The target is a NIF system FeS cluster assembly NifU N-terminal domain-containing protein from Bacteria candidate phyla.

Target sequence: MNNTLYQEELLEHFKYPRNKKAIANPSFESNLDNPSCGDKVQIQGIITNNVITDLGFSGSGCVISQAAASMLTNHCIGKTVDEVMNLTKDDIFALVGIKLGPTRTKCALLSLQVLQEGLAQQRIKKNT

Starting nanobody, numbered sequentially along the chain: EVQLVESGGGLVQAGGSLRLSCVASGITLSGGINAWYRQPPGNERDWVATIGKKGTSYADSVKGRFTVSRDNAKNTLYLQMNSLEPEDTATYYCWDLGNQIWGQGTLVTVSS

Predicted starting complex, target first:
Amino acid sequence: MNNTLYQEELLEHFKYPRNKKAIANPSFESNLDNPSCGDKVQIQGIITNNVITDLGFSGSGCVISQAAASMLTNHCIGKTVDEVMNLTKDDIFALVGIKLGPTRTKCALLSLQVLQEGLAQQRIKKNT
Amino acid sequence: EVQLVESGGGLVQAGGSLRLSCVASGITLSGGINAWYRQPPGNERDWVATIGKKGTSYADSVKGRFTVSRDNAKNTLYLQMNSLEPEDTATYYCWDLGNQIWGQGTLVTVSS
Repeated sequence: MNNTLYQEELLEHFKYPRNKKAIANPSFESNLDNPSCGDKVQIQGIITNNVITDLGFSGSGCVISQAAASMLTNHCIGKTVDEVMNLTKDDIFALVGIKLGPTRTKCALLSLQVLQEGLAQQRIKKNT
Repeated sequence: EVQLVESGGGLVQAGGSLRLSCVASGITLSGGINAWYRQPPGNERDWVATIGKKGTSYADSVKGRFTVSRDNAKNTLYLQMNSLEPEDTATYYCWDLGNQIWGQGTLVTVSS
């Protein structure tokens, strides 16, 4: 189902992104890009006592990849690392709110992959 | 076709050991981030262990008892579980971060 309100929210996050910023002295940093289509996302964050207290993203790409990064970072500030690592692709689809084809699905998932990769690497660093 | 298939679960007495295997097909595990999760009966899925190119990490409840490893030649993720306790009873799932896929799980039952 194509919902006009969800499309407007998605475009609003693209035009007025939340958390599109650099983080000073981040606890973790991660980036991925898709050189075939030019999508790039970097996410940095601050973790205090297993809670994500701040997130920032940067990058370039399609409307969906940038809006998903805005939505995801906004959703995850205040959550525990465990809660964020338990997010699935269905959770991203719920945030985006519109049905996506296979190509657009990769765009929507890029920020989740970047965030979870950064958190997984931070878990490894902390326990090594 | 892309899939992860766990095996090696079963019934074991407290204090025993099991080794779980997760064979990947259609994707390559080498160089990626993989994890084991478990779902105790009637509960939500809990993180157990993660392996990546920089090392491994474990939940506090399993540290020192469980070891995650990968065999790149066999495209297989392992979880060695020692000193098993009844609270380790769960369905164990492997997970691949890069492709966002889960296995179907293997049941481990630890009896007292």

All structures and binding outcomes here are computed, not measured.

Swap in alanine in place of the binder's Ser57, in CDR2, and the nanobody ends up a stronger predicted binder. Serine packs against the target's Arg123, Ile124 and Asn127, and hydrogen-bonds to Asn127 and the backbone of Arg123. Alanine gives up the hydrogen bonds but keeps the packing. A hydroxyl must shed water to enter an interface, and its bonds here may not repay that cost, whereas a methyl group sits easily against Ile124. This variant becomes the parent sequence.

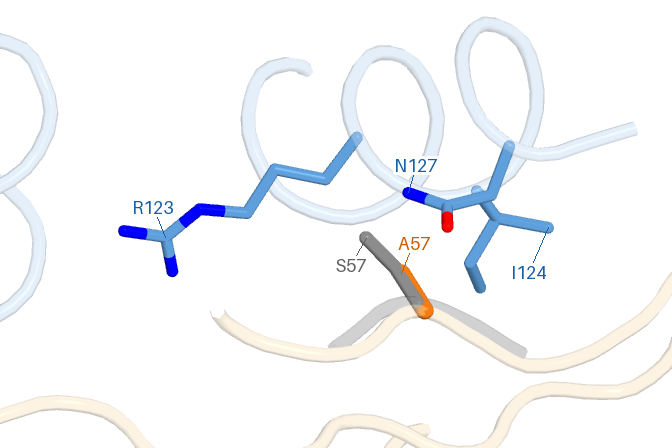
Alanine (orange) in place of the binder's Ser57 (gray), with the target's Arg123, Ile124 and Asn127 in blue. Each close-up shows one of several predicted models, with close polar atoms joined by dashes; a bond that most other predictions lack is treated as absent in the text.

In simulations of the complex, the variant with aspartate in place of Lys54 in CDR2 and arginine in place of Gly98 in CDR3 is predicted to bind more favorably than the parent sequence. Binder position 54 only grazes the target's Ile124 and Thr128 with either side chain. Gly98 scarcely reaches the target's Gln113 in the parent, while Arg98 hydrogen-bonds to it through the backbone. Arginine may steady the loop, since glycine is unusually flexible, but the charge reversal at 54 could matter too, and neither can take the credit alone. Both replacements join Ala57 in the parent sequence.

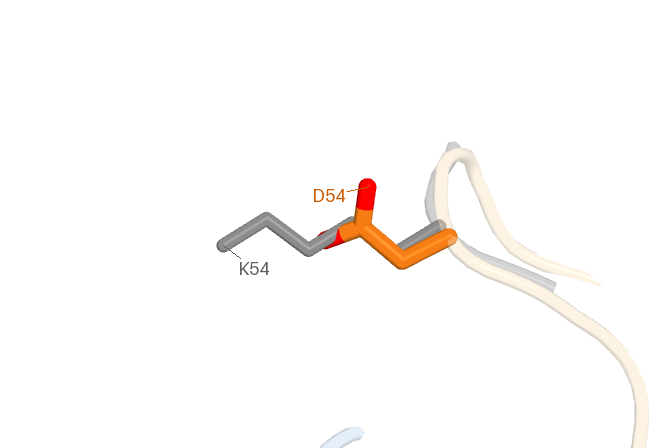
Aspartate in place of the binder's Lys54, with no target residue close enough to be drawn.

Against the target, the variant with glutamine in place of Ala57 and leucine in place of Trp95 in CDR3 is predicted to perform far worse than the parent sequence. Gln57 keeps alanine's packing and adds a hydrogen bond to the target's Asn127. Trp95 lies against the target's Met85 and Gln116, but the smaller leucine makes no lasting contact, although the binder's Leu97 now reaches Met85. Losing the broad indole ring is a plausible cause, though glutamine may contribute. Neither replacement is kept.

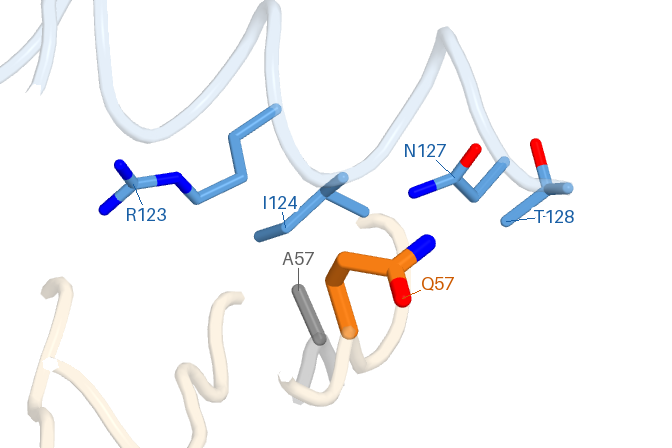
Glutamine in place of the binder's Ala57, with the target's Arg123, Ile124, Asn127 and Thr128.

When valine is put in place of Thr56 and phenylalanine in place of Tyr58, both in CDR2, predicted binding should stay about the same. Thr56 only brushes the target's Ile124, Asn127 and Thr128, while Val56 makes a backbone hydrogen bond to Asn127. Either ring at binder position 58 just skims Asn127. Each replacement removes a hydroxyl while roughly preserving shape, which suggests that these hydroxyls do little at the rim of the interface. The parent sequence stays.

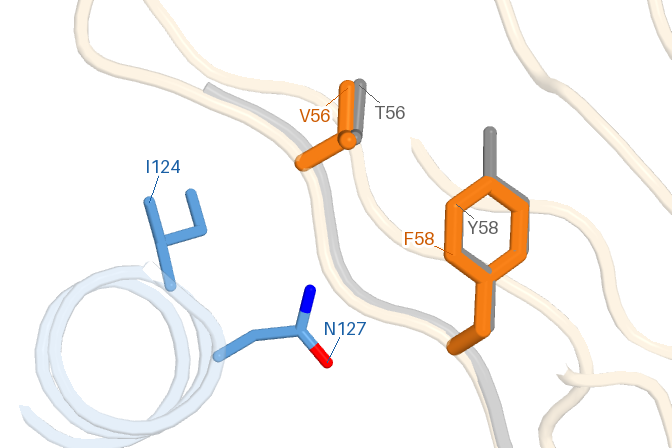
Valine and phenylalanine in place of the binder's Thr56 and Tyr58, with the target's Ile124 and Asn127.

If aspartate is put in place of Asn99, in CDR3, binding to the target is expected to be comparable to the parent's. Both side chains make only glancing contact with the target's Lys89, so the new negative charge finds no firm partner. Next door, the binder's Arg98 gains a salt bridge to the target's Glu117, yet brings no net predicted benefit, perhaps because water competes well for exposed charges. Asn99 is retained.

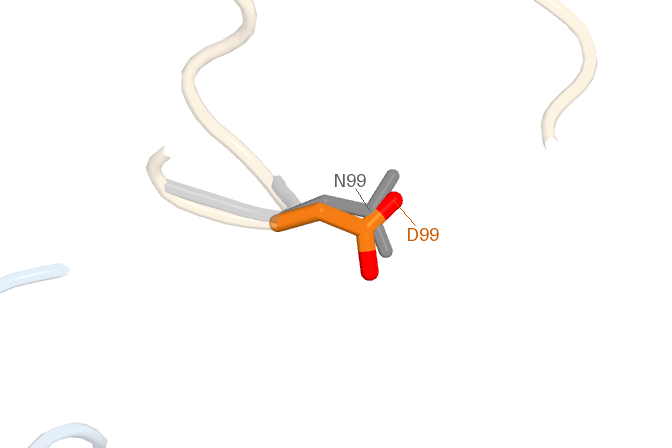
Aspartate in place of the binder's Asn99, with no target residue near enough to be shown.

For aspartate in place of Gly55 in CDR2, together with serine in place of Arg98, the prediction is binding much weakened relative to the parent sequence. Asp55 presses on the target's Ile124 and Thr128, which glycine hardly touches. Ser98 preserves the backbone hydrogen bond to the target's Gln113, but the binder's Trp95 loses its packing on Gln116. A carboxylate is a poor neighbor for isoleucine, and the loop may need glycine's freedom. Removing arginine could also be responsible, in which case its value goes beyond the backbone bond. Both replacements are dropped.

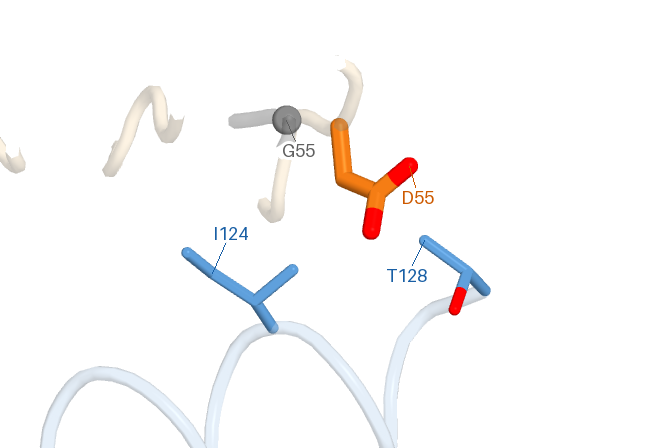
Aspartate in place of the binder's Gly55, with the target's Ile124 and Thr128.

Swap in asparagine in place of Gln100 and glutamine in place of Ile101, both in CDR3, and the nanobody ends up a far weaker predicted binder. Gln100 packs against the target's Lys89 and Gln113 and hydrogen-bonds to Gln116. Asparagine offers the same amide on a chain one carbon shorter, loses that bond, and merely grazes Lys89, Leu109, Leu112 and Gln113. Gln101 loses isoleucine's faint contact with Lys89. The salt bridge from the binder's Arg98 to the target's Glu117 appears again without rescuing the variant. Reach at position 100 probably matters, though the second replacement clouds the inference. The parent sequence is unchanged.

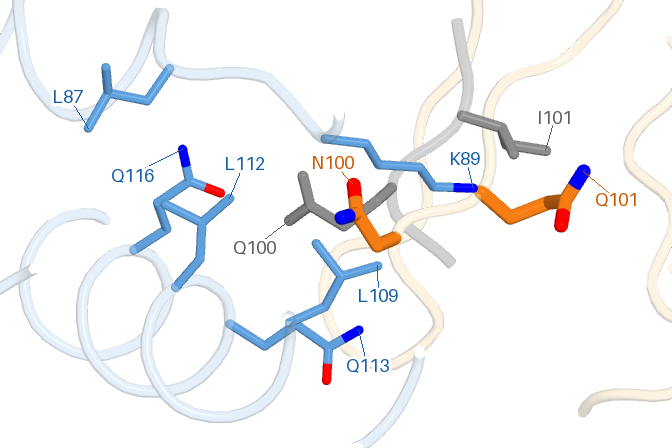
Asparagine and glutamine in place of the binder's Gln100 and Ile101, with target residues including Lys89, Gln113 and Gln116.

In simulations, the variant with histidine in place of Tyr58 is predicted to bind about as favorably as the parent sequence. The smaller, more polar ring skims the target's Asn127 just as tyrosine does. With so little contact, there seems to be little to gain or lose, and the binder keeps Tyr58.

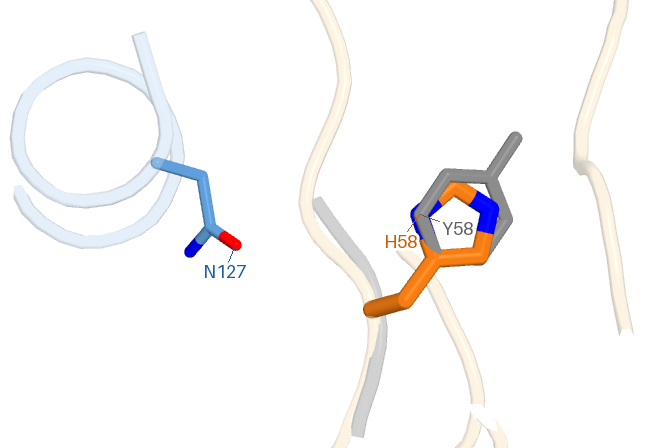
Histidine in place of the binder's Tyr58, with the target's Asn127.

Against the target, the variant with only phenylalanine in place of Tyr58 is expected to perform on par with the parent sequence. The ring still hardly meets the target's Asn127. The binder's Thr56 gains a backbone hydrogen bond to that residue, so the bond seen earlier with Val56 does not require valine, and again it brings no clear predicted advantage. The replacement is not carried forward.

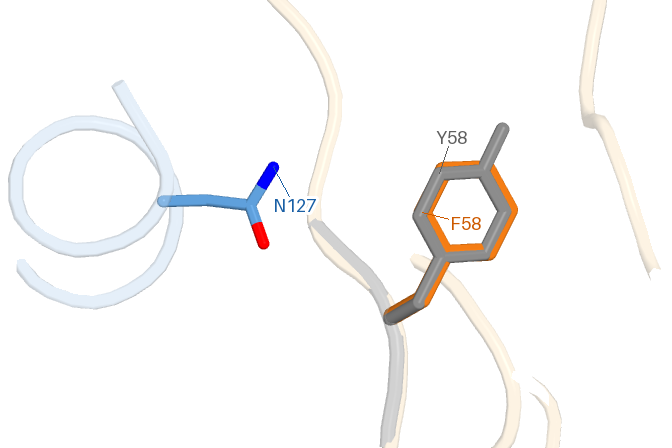
Phenylalanine in place of the binder's Tyr58, with the target's Asn127.

When serine is put in place of Ala57 and arginine in place of Gln100, predicted binding should weaken greatly. The variant has no reliable modelled pose, so its contacts cannot be compared with the parent's. Serine undoes the earlier gain, but the starting design docks with it, which makes arginine the likelier cause of so large a fall. It would put a longer, positive side chain beside the target's Lys89, where glutamine fits and bonds to Gln116. Neither replacement is kept.

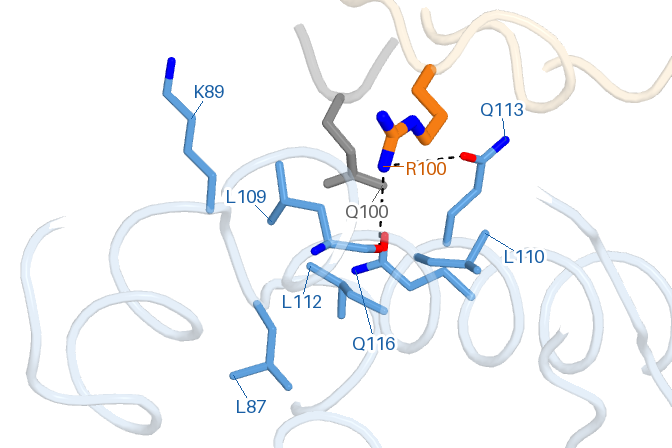
Arginine in place of the binder's Gln100, with target residues including Lys89, Leu112, Gln113 and Gln116.

If tyrosine is put in place of Gln100 and asparagine in place of Ile101, binding is expected to be far poorer than the parent's. Tyr100 packs against the target's Lys89, Leu112 and Gln113 but makes no hydrogen bond to Gln116, and the binder's Trp95 also slips off Gln116. Asn101 has no steady contact. Shorter, positive and aromatic substitutes for Gln100 have now all fared badly, suggesting that both its length and its amide matter, although each came with another replacement. The parent sequence stands.

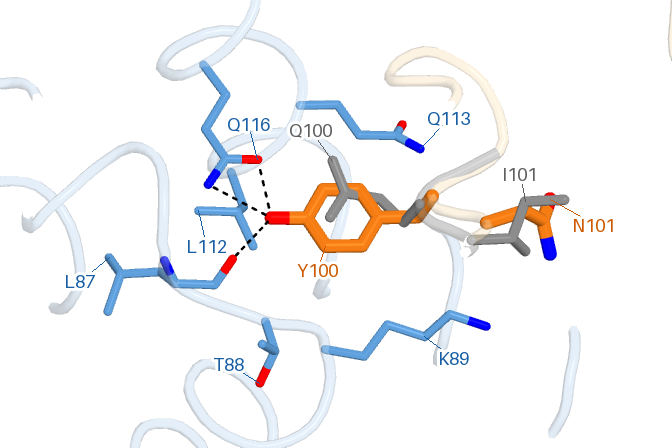
Tyrosine and asparagine in place of the binder's Gln100 and Ile101, with target residues including Lys89, Leu112, Gln113 and Gln116.

With arginine in place of Tyr58 and valine in place of Leu97 in CDR3, predicted binding is weakened relative to the parent sequence. Arg58 stays as peripheral as tyrosine. Leu97 spans the target's Gln113, Gln116 and Glu117, whereas the shorter valine no longer reaches Gln113. The binder's Trp95 also comes away from the target's Met85 and Gln116, and a salt bridge from Arg98 to Glu117 does not compensate. Given the tolerance seen at position 58, valine is the more probable cause, perhaps because leucine helps seat the nearby tryptophan. Both replacements are discarded.

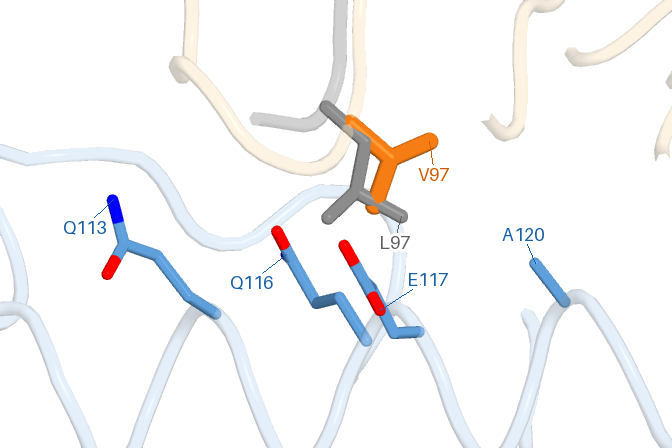
Valine in place of the binder's Leu97, with the target's Gln113, Gln116, Glu117 and Ala120.

Swap in arginine in place of Ile33, in CDR1, and the nanobody ends up a weaker predicted binder. Both side chains pack against the target's Glu117 and Ala120, and arginine adds a salt bridge to Glu117. However, the binder's Thr50 loses contact with the target's Ile124, and Asp54 settles against it instead. A compact hydrophobic residue appears to suit the surface around Ala120 better than a long charged one that disturbs neighboring packing. Ile33 stays.

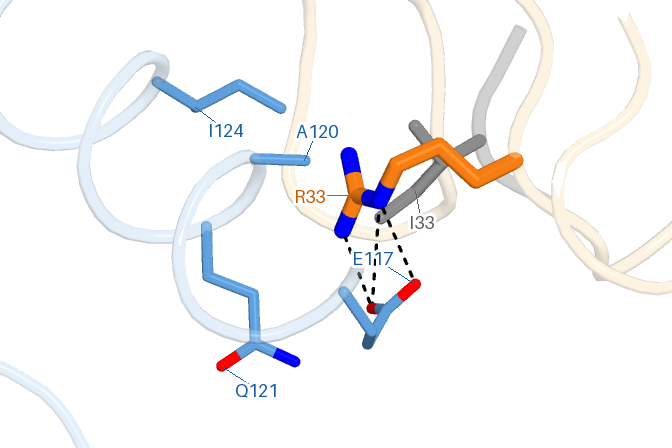
Arginine in place of the binder's Ile33, with the target's Glu117, Ala120, Gln121 and Ile124.

In simulations, the variant with arginine in place of Ile33 and isoleucine in place of Gly55 is predicted to bind far less favorably than the parent sequence. No dependable pose emerges, so contacts cannot explain the result. Arginine alone does less damage, which implicates Ile55, at least in this combination. Both a charged and a hydrophobic residue at 55 have now accompanied large predicted losses, hinting at limited room or a backbone shape that needs glycine. The parent sequence is retained.

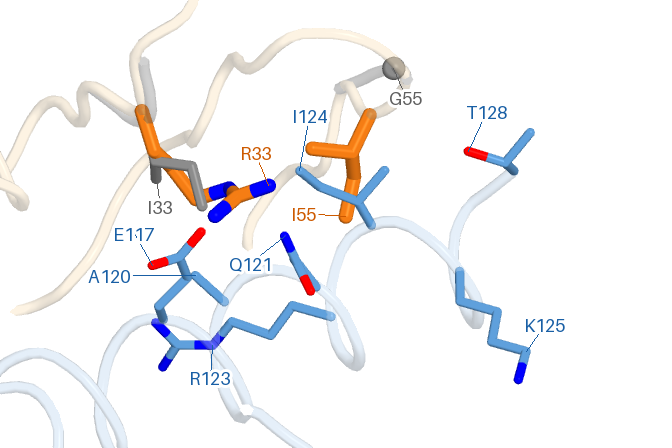
The variant with arginine and isoleucine in place of the binder's Ile33 and Gly55, laid onto the parent's pose, with target residues including Glu117, Ala120, Ile124 and Thr128.

Against the target, the variant with tyrosine in place of Gly52, in CDR2, is predicted to perform far worse than the parent sequence. Glycine only brushes the target's Ile124. Tyrosine packs against Gln121 and Ile124, but the binder's Thr50 loses its own contact with Ile124. The ring may act as a wedge, holding CDR2 away from the target helix. Gly52 is kept.

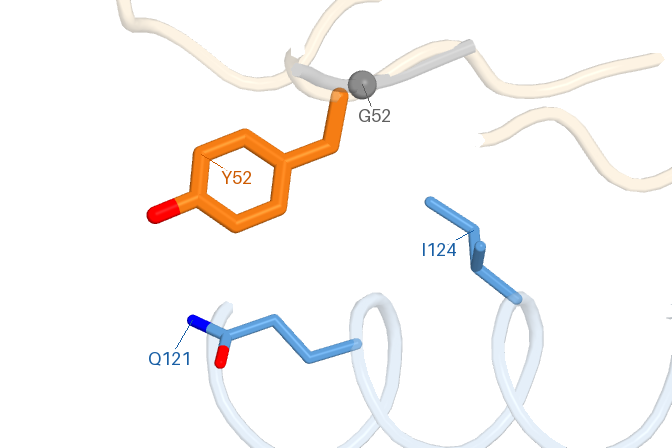
Tyrosine in place of the binder's Gly52, with the target's Gln121 and Ile124.

When tyrosines are put in place of both Thr50 and Thr56, in CDR2, predicted binding should remain essentially unchanged. Thr50 packs only on the target's Ile124, while Tyr50 also covers Met85, Ala120 and Arg123 and hydrogen-bonds to Arg123. Tyr56 trades threonine's light contacts for a backbone hydrogen bond to the target's Thr128. There appears to be room for both rings, but the contacts do not explain why the richer interface yields no gain. Neither replacement is adopted.

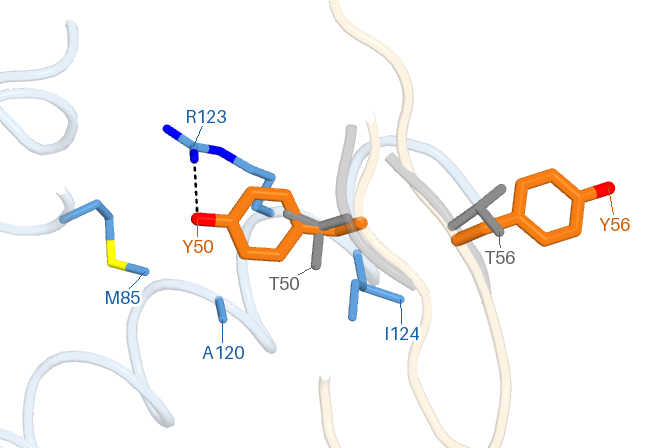
Tyrosines in place of the binder's Thr50 and Thr56, with the target's Met85, Ala120, Arg123 and Ile124.

The best design overall carries aspartate in place of Lys54, alanine in place of Ser57 and arginine in place of Gly98. It is predicted to bind far better than the starting nanobody, with moderate confidence in the modelled interface.

Final sequence: EVQLVESGGGLVQAGGSLRLSCVASGITLSGGINAWYRQPPGNERDWVATIGKDGTAYADSVKGRFTVSRDNAKNTLYLQMNSLEPEDTATYYCWDLRNQIWGQGTLVTVSS

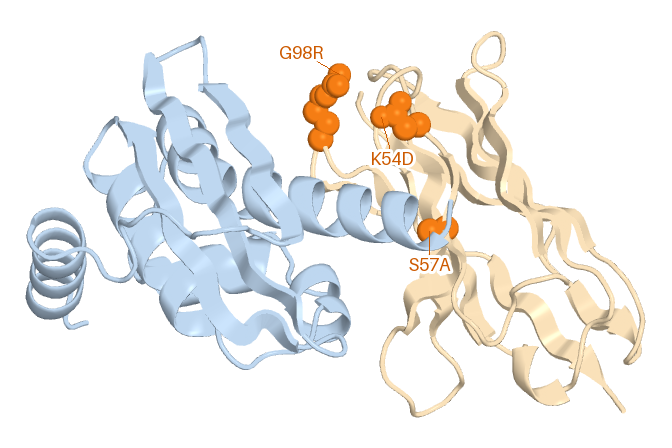
The final complex, with the target in pale blue, the binder in pale orange and the side chains that differ from the start as orange spheres.

The predictions favor a binder that fits closely along the target helix from Gln113 to Asn127 and also reaches Met85 and Lys89. In CDR3, they favor the large aromatic Trp95 against the target's Met85 and Gln116, the full reach of Leu97 across Gln113, Gln116 and Glu117, and the neutral amide of Gln100 bonded to Gln116. Arg98 and Asp54 are favored as a pair. These preferences are inferred from paired replacements, and the evidence is more direct for hydrophobic Ile33 against the target's Glu117 and Ala120, small nonpolar Ala57 against Arg123, Ile124 and Asn127, and glycine at binder position 52. In the framework, the binder's Trp47 packs on the target's Arg123 and Arg45 makes a backbone hydrogen bond to Asn86, though neither is varied.

Binder positions 56, 58 and 99 accept the modest changes tried, and position 50 takes tyrosine, at least alongside Tyr56. The predictions argue against adding bulk at 52 or 55, shrinking 95 or 97, replacing Gln100, or putting arginine at 33. Extra salt bridges and hydrogen bonds do not reliably improve predicted binding, and every variant that pulls the binder's Trp95 off the target's Gln116, or its residue 50 off Ile124, is predicted to bind less well.